# Nanobody substitutions against a bacterial DUF2200 family protein

The target is a bacterial protein of the DUF2200 family, and the sequence used here may be one domain of it.

Target sequence: MAGHRIFGTPFASIYPHYVAKAERKGQRREDVDLVVCWLTGYDAAGLERALTTEVDLETFFAEAPAVTPYATQITGLICGVRVEEVEDPLMQQIRWMDKLVDEVARGKKLGSVLRGDDVDAARVRAGLPAGTPSVGSRA

Starting nanobody (VHH, 117 residues): QWQLVESGGGLVQAGGSLRLSCTASGFTFSIADMGWYRQTAGNEREWVAFILYNGITAYADSVKGRFTISRDNAKNTVYLQMNSLKPEDTAVYYCAAWDWLGTRESWGQGTPVTVSS

Structure prediction before any mutation:
């Protein structure tokens, strides 16, 4: 048994849980997409490819175009343990993603979630809609 | 010392159900990622399911839809509800824990499950 099983788990197996968590709390899928894209440098098309090809988490992060320069500011305590103390680089990136999604789900201001980065610029870089309107086919 | 103790294994007819439990001690359970594995004689352990500290779950294709992993942090316990059991589910089932930092893992002694036709 080598390493934590999550490393070989498809990103597509995790992503629906992130979306469900956010939507149960009244937040939007597009904001989940924003923080994942912001962290990794994927744009919306790259994220969609990761979902449809079912790339595992190890490959997802290894092929990430650009880890955000703000990553070292993704710090703080979860149940008495600091995120910044995670030693395995891949586990750390997974814990960063988990923390950012949790903050979105809890309704934290997106400027704070992105550690002071420009939210509107981050949406443009990712190819995501400004203002997060409903997807056009609904009422 | 990290300790994991499995229980709930036994003999069951195909189509039946069992609920496995794994009680943890010696570490902060609420931030640990937990999993179930299984092993048949002469084979490597096969991953079955995990539940992360934040409640995210994943399942092996062979058990998806039939098995449900859950956790009760107040009891330091992870569960595996196994429904619609098949003879090929026969194995020794092991509980596993991974710490928040990803540097330490722990395993239980295993609980045998036999599914007869």
């Amino acid at each position: 048994m080598a390493g934590h099983r999550i490393f070989g788990t498809p990103f597509a197996s995790i992503y629906p849980h992130y979306v469900a968590k956010a939507e149960r709390k009244g937040q939007r899928r597009e904001d989940v997409d924003l923080v994942v894209c912001w962290l990794t440098g994927y744009d919306a098309a790259g994220l969609e490819r990761a979902l449809t090809t079912e790339v595992d988490l190890e490959t997802f992060f290894a092929e990430a175009p650009a880890v955000t320069p703000y990553a070292t500011q993704i710090t703080g305590l979860i149940c008495g343990v600091r995120v910044e103390e995670v030693e395995d680089p891949l586990m750390q990136q997974i814990r960063w993603m988990d923390k950012l999604v949790d903050e979105v789900a809890r309704g934290k201001k997106l400027g704070s979630v992105l550690r002071g980065d420009d939210v509107d610029a981050a949406r443009v870089r990712a190819g995501l809609p400004a203002g997060t309107p409903s997807v056009g086919s609904r009422a | 010392q990290w300790q994991l103790v499995e229980s709930g294994g036994g003999l069951v007819q195909a189509g039946g159900s069992l609920r496995l439990s794994c009680t943890a001690s010696g570490f902060t359970f609420s931030i640990a990622d937990m999993g179930w594995y299984r092993q048949t004689a002469g084979n490597e352990r096969e991953w079955v399911a995990f539940i992360l500290y934040n409640g995210i779950t994943a399942y092996a294709d062979s058990v998806k839809g039939r098995f449900t992993i859950s956790r009760d942090n107040a009891k330091n316990t992870v569960y595996l509800q196994m429904n619609s059991l098949k003879p090929e589910d026969t194995a020794v089932y092991y509980c596993a824990a991974w710490d928040w930092l990803g540097t330490r893992e722990s395993w239980g002694q295993g609980t045998p499950v036999t599914v007869s036709s």

The binding site joins two parts of the target. The N-terminal part runs from His4, Arg5 and Ile6 to a helical face bearing Ile14, His17 and Tyr18. The other holds the hydrophobic loop residues Ile78, Cys79, Val81 and Val86 beside the charged helix residues Glu85, Arg95 and Asp98.

All structures and effects on binding are a model's predictions, presumably sensible but never measured. Each mutant is compared with the parent sequence, meaning the best design up to that point. Numbering is sequential along each chain and follows no antibody scheme.

## CDR3 and the hydrophobic loops

Trp100→Phe in CDR3 is predicted to be advantageous and is carried forward. Tryptophan lies against target Ile78, Val81, Val83, Val86 and Arg95, with a backbone hydrogen bond to Arg95. Phenylalanine keeps everything except the Val83 contact, so the smaller ring may simply fit this patch more comfortably.

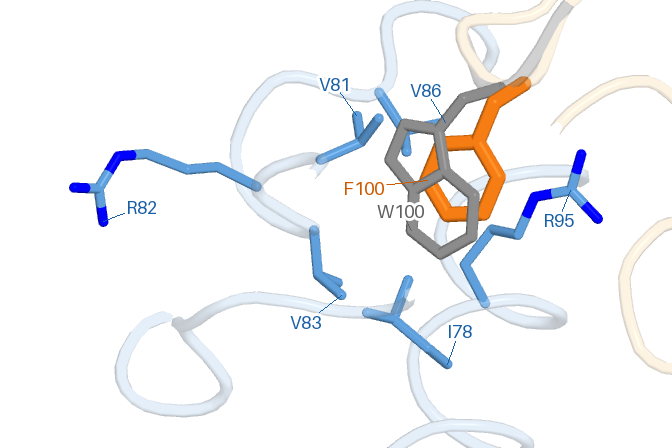
Trp100→Phe, with the old side chain gray, the new one orange, and target residues including Ile78, Val81, Val86 and Arg95 blue. Each close-up shows one of several predicted models, with close polar atoms joined by dashes; only those that persist from model to model count as bonds in the text.

## CDR2 and CDR3 across the site

With Asn54→Ser in CDR2, predicted binding is reduced. Asparagine only grazes target Asp98, and the shorter serine makes no lasting contact. So marginal a contact hardly explains the result, and asparagine may also help shape the loop.

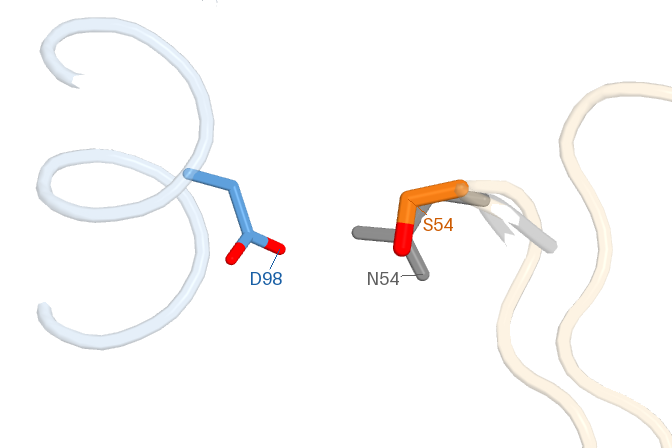
Asn54→Ser beside target Asp98.

Ile56→Gln, also in CDR2, ranks far worse. Isoleucine rests on the helical face formed by target Ile14, His17 and Tyr18, whereas the mutant cannot be placed reliably on the target. A polar amide is probably a poor cover for these aliphatic and aromatic side chains.

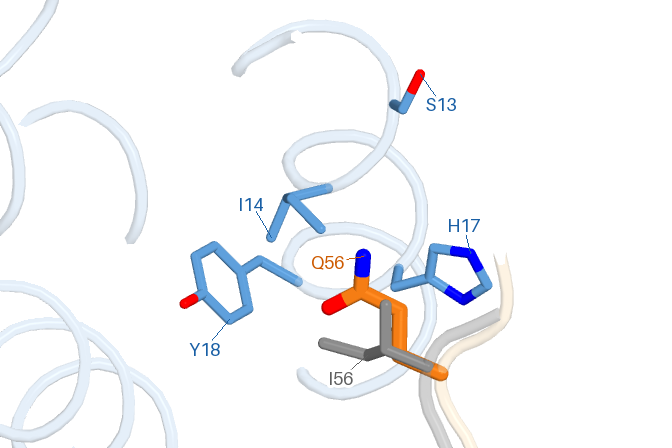
Ile56→Gln laid onto the parent's pose, with target Ile14, His17 and Tyr18.

Leu52→Ile/Phe100→Val comes out far behind in the prediction. In the parent, Leu52 of CDR2 brushes target His4 and Ile6, while Phe100 sits among the hydrophobic loops and Arg95. The mutant has no dependable binding mode. Losing the ring is a plausible cause, but the branching at position 52 changes too, and the effects cannot be separated.

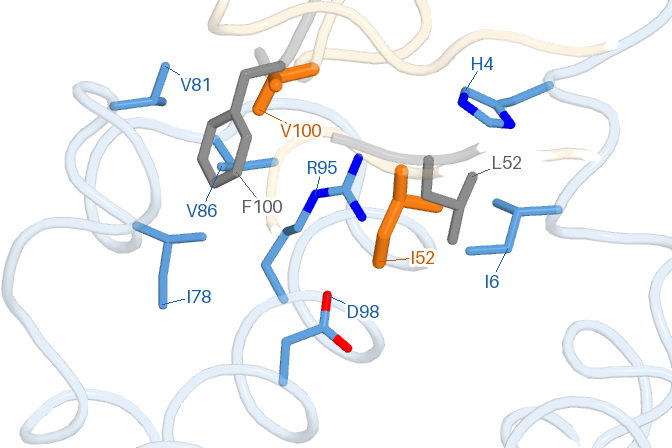
Leu52→Ile/Phe100→Val, with target His4, Ile6, Ile78, Val81, Val86 and Arg95.

The CDR2 mutant Asn54→Ser/Thr57→Ala is a poorer predicted binder. Position 54 again loses its faint contact with target Asp98, while alanine, like threonine, just reaches target His17. Since Asn54→Ser ranks worse alone, it may account for the loss.

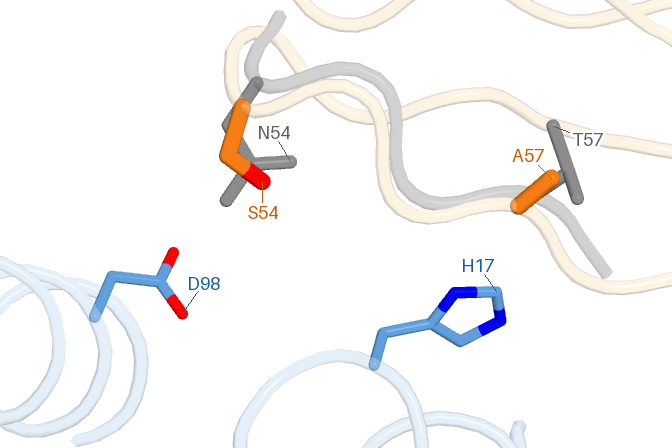
Asn54→Ser/Thr57→Ala, with target His17 and Asp98.

Thr103→Ile/Glu105→Ala in CDR3 is predicted to be highly damaging. Thr103 leans on target Glu87 in the parent, and Glu105 has no consistent partner. The mutant yields no trustworthy complex. A hydrophobic group beside a carboxylate may be unfavorable, or the pair may disturb the conformation of CDR3.

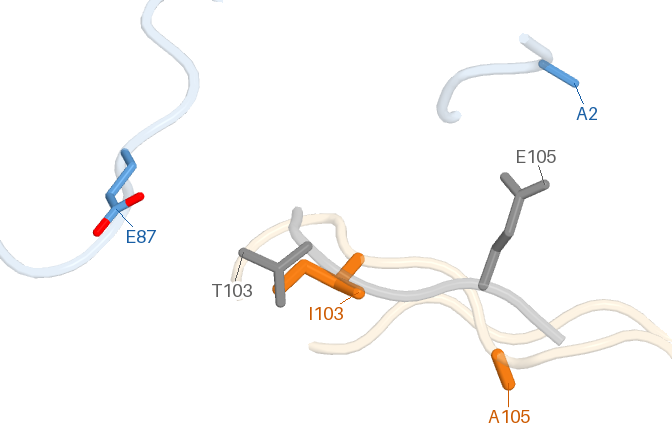
Thr103→Ile/Glu105→Ala, with target Ala2 and Glu87.

Ala58→Lys in CDR2 greatly reduces predicted binding. Alanine sits just within reach of target Thr9, and with lysine the nanobody's placement becomes uncertain. There may be too little room for a long, charged side chain.

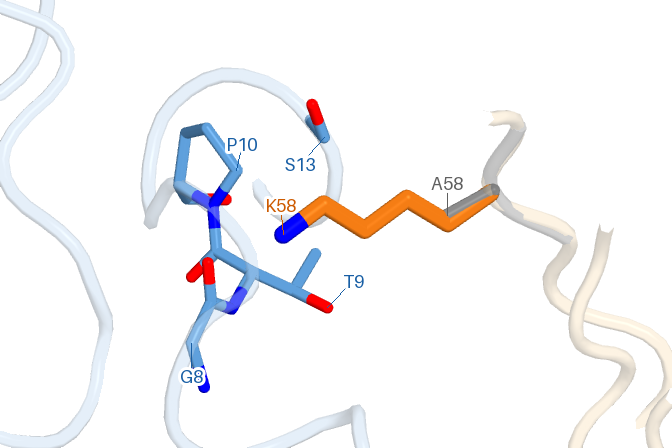
Ala58→Lys laid onto the parent's pose, with target Gly8, Thr9, Pro10 and Ser13.

## Around target Cys79, Glu85 and Arg95

Ile31→Asn/Leu101→Arg comes out ahead in the prediction and becomes the parent sequence. In CDR1, Ile31 contacts target Ile78, Cys79 and Val81, whereas asparagine keeps only Cys79 and hydrogen bonds to its backbone. In CDR3, arginine retains leucine's contacts with target Val81 and Val86, loses a backbone hydrogen bond with Glu87, and turns the Glu85 contact into a salt bridge. Either new polar interaction could contribute.

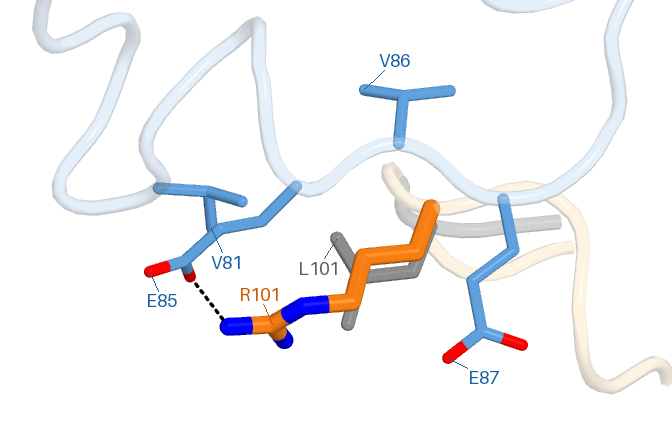
Leu101→Arg, with target Val81, Glu85, Val86 and Glu87.

Tyr53→His in CDR2 gives a much poorer predicted binder. Tyrosine spans target Ile78, Cys79, Arg95 and Asp98 and hydrogen bonds to Asp98. Histidine makes only a hydrogen bond to Arg95, apparently lacking the reach to bridge loop and helix.

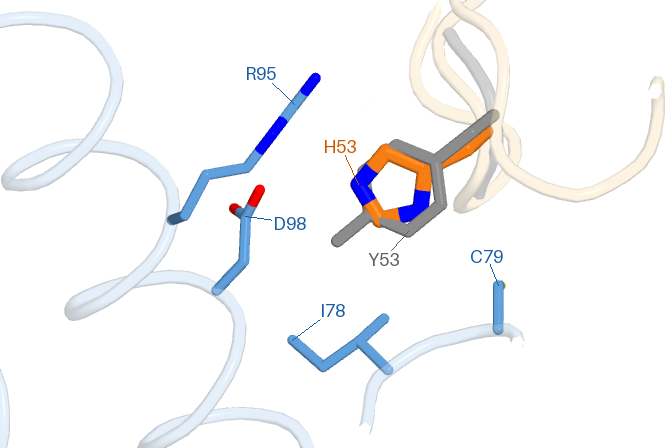
Tyr53→His, with target Ile78, Cys79, Arg95 and Asp98.

For Asp33→Gln/Thr57→Leu, predicted binding is sharply reduced. Asp33 in CDR1 lies against target His4, hydrogen bonds to it and forms a salt bridge with Arg95, while Thr57 only skims target His17. No convincing arrangement emerges for the mutant. The lost negative charge is the likelier cause, although the bulkier leucine cannot be excluded.

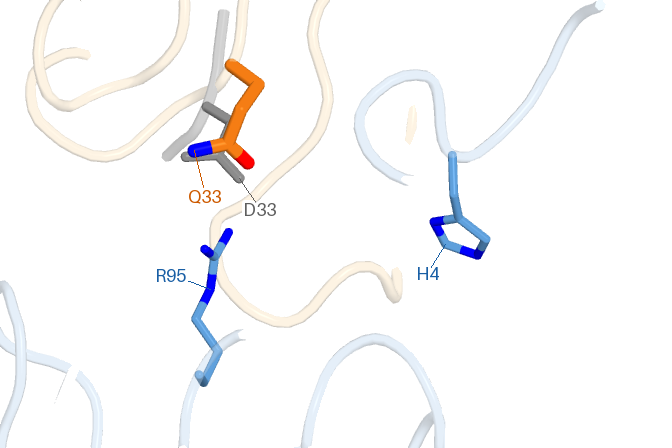
Asp33→Gln, with target His4 and Arg95.

Ile56→Phe/Arg101→Tyr ranks better, and both substitutions are kept. Phenylalanine covers target Ile14, His17 and Tyr18 as isoleucine does, now offering a ring to a partly aromatic surface. Tyrosine stays on target Val81 and Val86 and replaces the Glu85 salt bridge with packing and a hydrogen bond. Binder Asn31 also gains contact with target Val81. Broader packing may explain the gain, but neither ring can be credited alone.

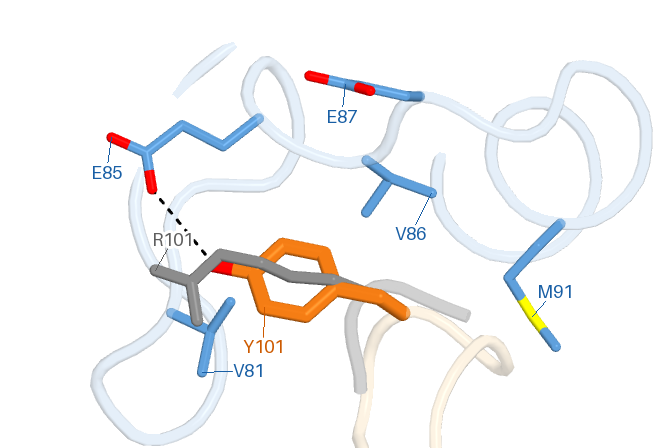
Arg101→Tyr, with target Val81, Glu85, Val86, Glu87 and Met91.

## The target's N-terminal segment

Phe50→Leu in CDR2 improves predicted binding and joins the parent sequence. Phenylalanine touches target Arg5, Ile6, Thr9 and Ile14. Leucine keeps only Arg5 and Ile6, while binder Trp98 gains contact with Arg5. The smaller side chain may let its neighbors settle closer to the target.

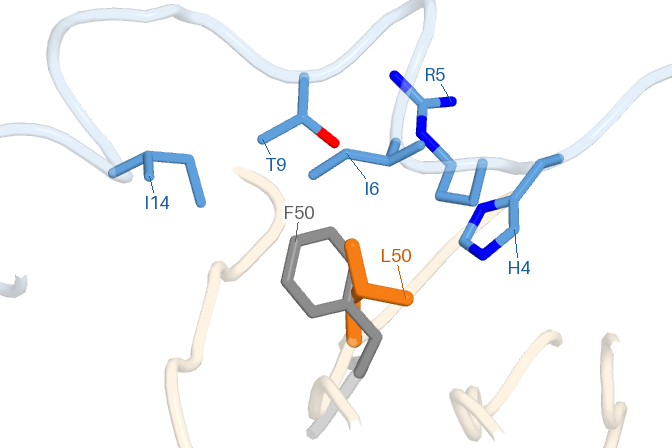
Phe50→Leu, with target His4, Arg5, Ile6, Thr9 and Ile14.

Leu52→Asp falls far behind in the prediction. Leucine makes a hydrophobic contact with target Ile6, and the mutant has no well-defined position on the target. Burying a carboxylate against isoleucine would probably cost hydration without supplying a polar partner.

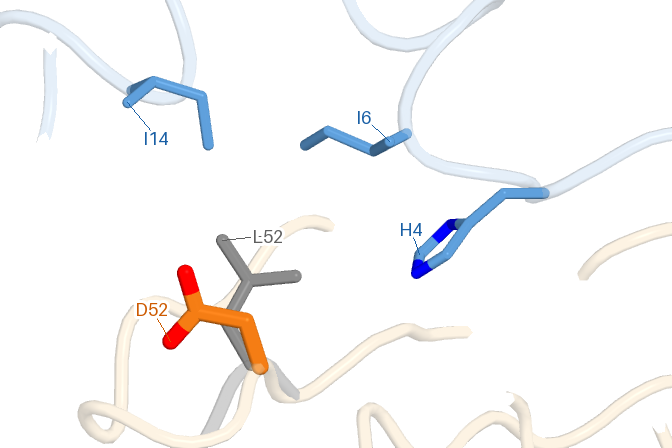
Leu52→Asp laid onto the parent's pose, with target His4, Ile6 and Ile14.

## Aromatic contacts near target Asp98 and His4

Tyr53→Ile is predicted to be severely damaging. Of tyrosine's contacts with target Ile78, Cys79 and Arg95, isoleucine retains only Cys79, and the hydrogen bond to Asp98 disappears. A hydrogen bond gained between binder Tyr101 and target Glu85 apparently cannot compensate.

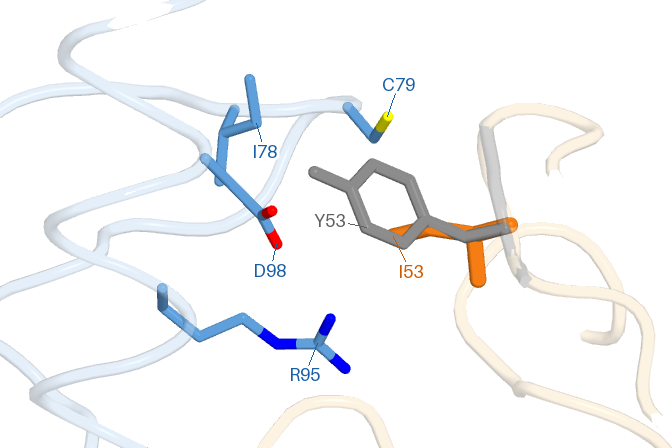
Tyr53→Ile, with target Ile78, Cys79, Arg95 and Asp98.

Thr57→Ala/Trp98→Tyr ranks worse. Position 57 keeps its backbone hydrogen bond to target His17, and either ring at position 98 in CDR3 lies against target His4 and Arg5. The contacts do not explain the loss or show which substitution causes it.

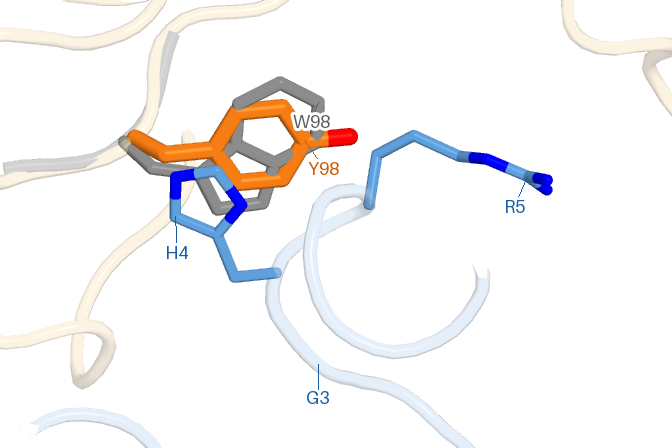
Trp98→Tyr, with target Gly3, His4 and Arg5.

Tyr53→Trp is a poorer predicted binder than the parent. Tryptophan reaches target Ile78, Cys79 and Asp98 but loses the Arg95 contact and the hydrogen bond to Asp98. Elsewhere, binder Asn31 picks up target Cys79, and binder Phe56 loses target Lys21. The penalty is milder than for histidine or isoleucine, suggesting that a large ring does part of tyrosine's job.

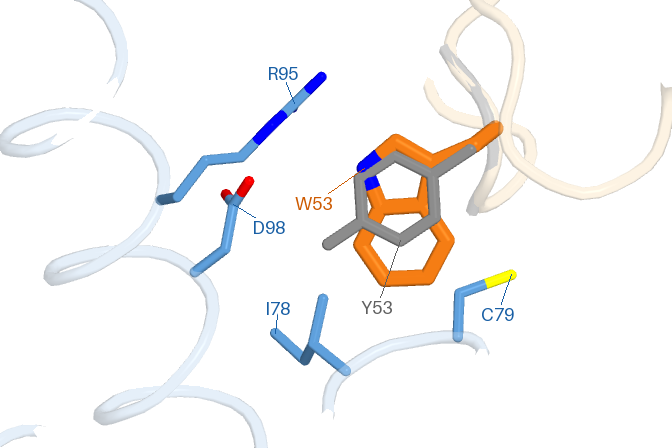
Tyr53→Trp, with target Ile78, Cys79, Arg95 and Asp98.

## The whole interface

The best design of the series differs from the start by Ile31→Asn/Phe50→Leu/Ile56→Phe/Trp100→Phe/Leu101→Tyr. It ranks far better than the starting nanobody, and its interface is predicted with confidence.

Final sequence: QWQLVESGGGLVQAGGSLRLSCTASGFTFSNADMGWYRQTAGNEREWVALILYNGFTAYADSVKGRFTISRDNAKNTVYLQMNSLKPEDTAVYYCAAWDFYGTRESWGQGTPVTVSS

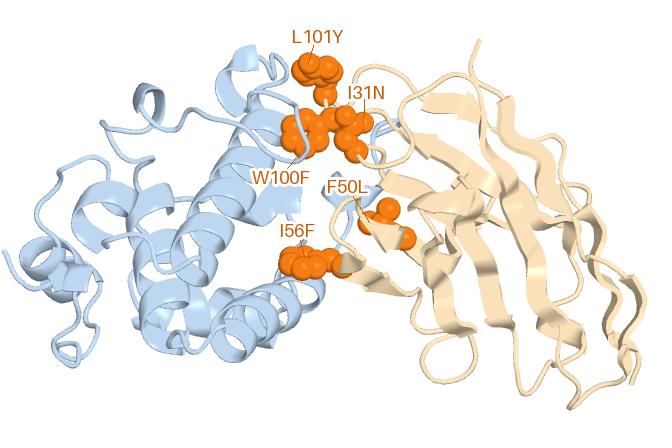
The final complex, with the target pale blue, the binder pale orange, and side chains that differ from the start as orange spheres.

Around the target's hydrophobic loops, the predictions favor aromatic side chains on the binder. Phe100 covers target Ile78, Val81, Val86 and Arg95, and Tyr53 links Ile78 and Cys79 to Arg95 and Asp98, combining a ring with a hydrogen bond. Binder Tyr101 and Asn31 also suit this region, though each is supported only as part of a pair of substitutions.

On the N-terminal side, the predictions favor leucines at binder positions 50 and 52 against target Ile6, and a hydrophobic residue such as phenylalanine at 56 on the helical face. The best design also retains Asp33 between target His4 and Arg95, Trp98 and framework Trp47 against target Arg5, and a backbone hydrogen bond from Thr57 to target His17.

The predictions argue against aspartate at binder position 52, glutamine at 56, lysine at 58, serine at 54 and every tested replacement of Tyr53. Paired substitutions add reasons for caution about removing the charge at 33 or the ring at 100, shrinking Trp98, or making positions 103 and 105 nonpolar.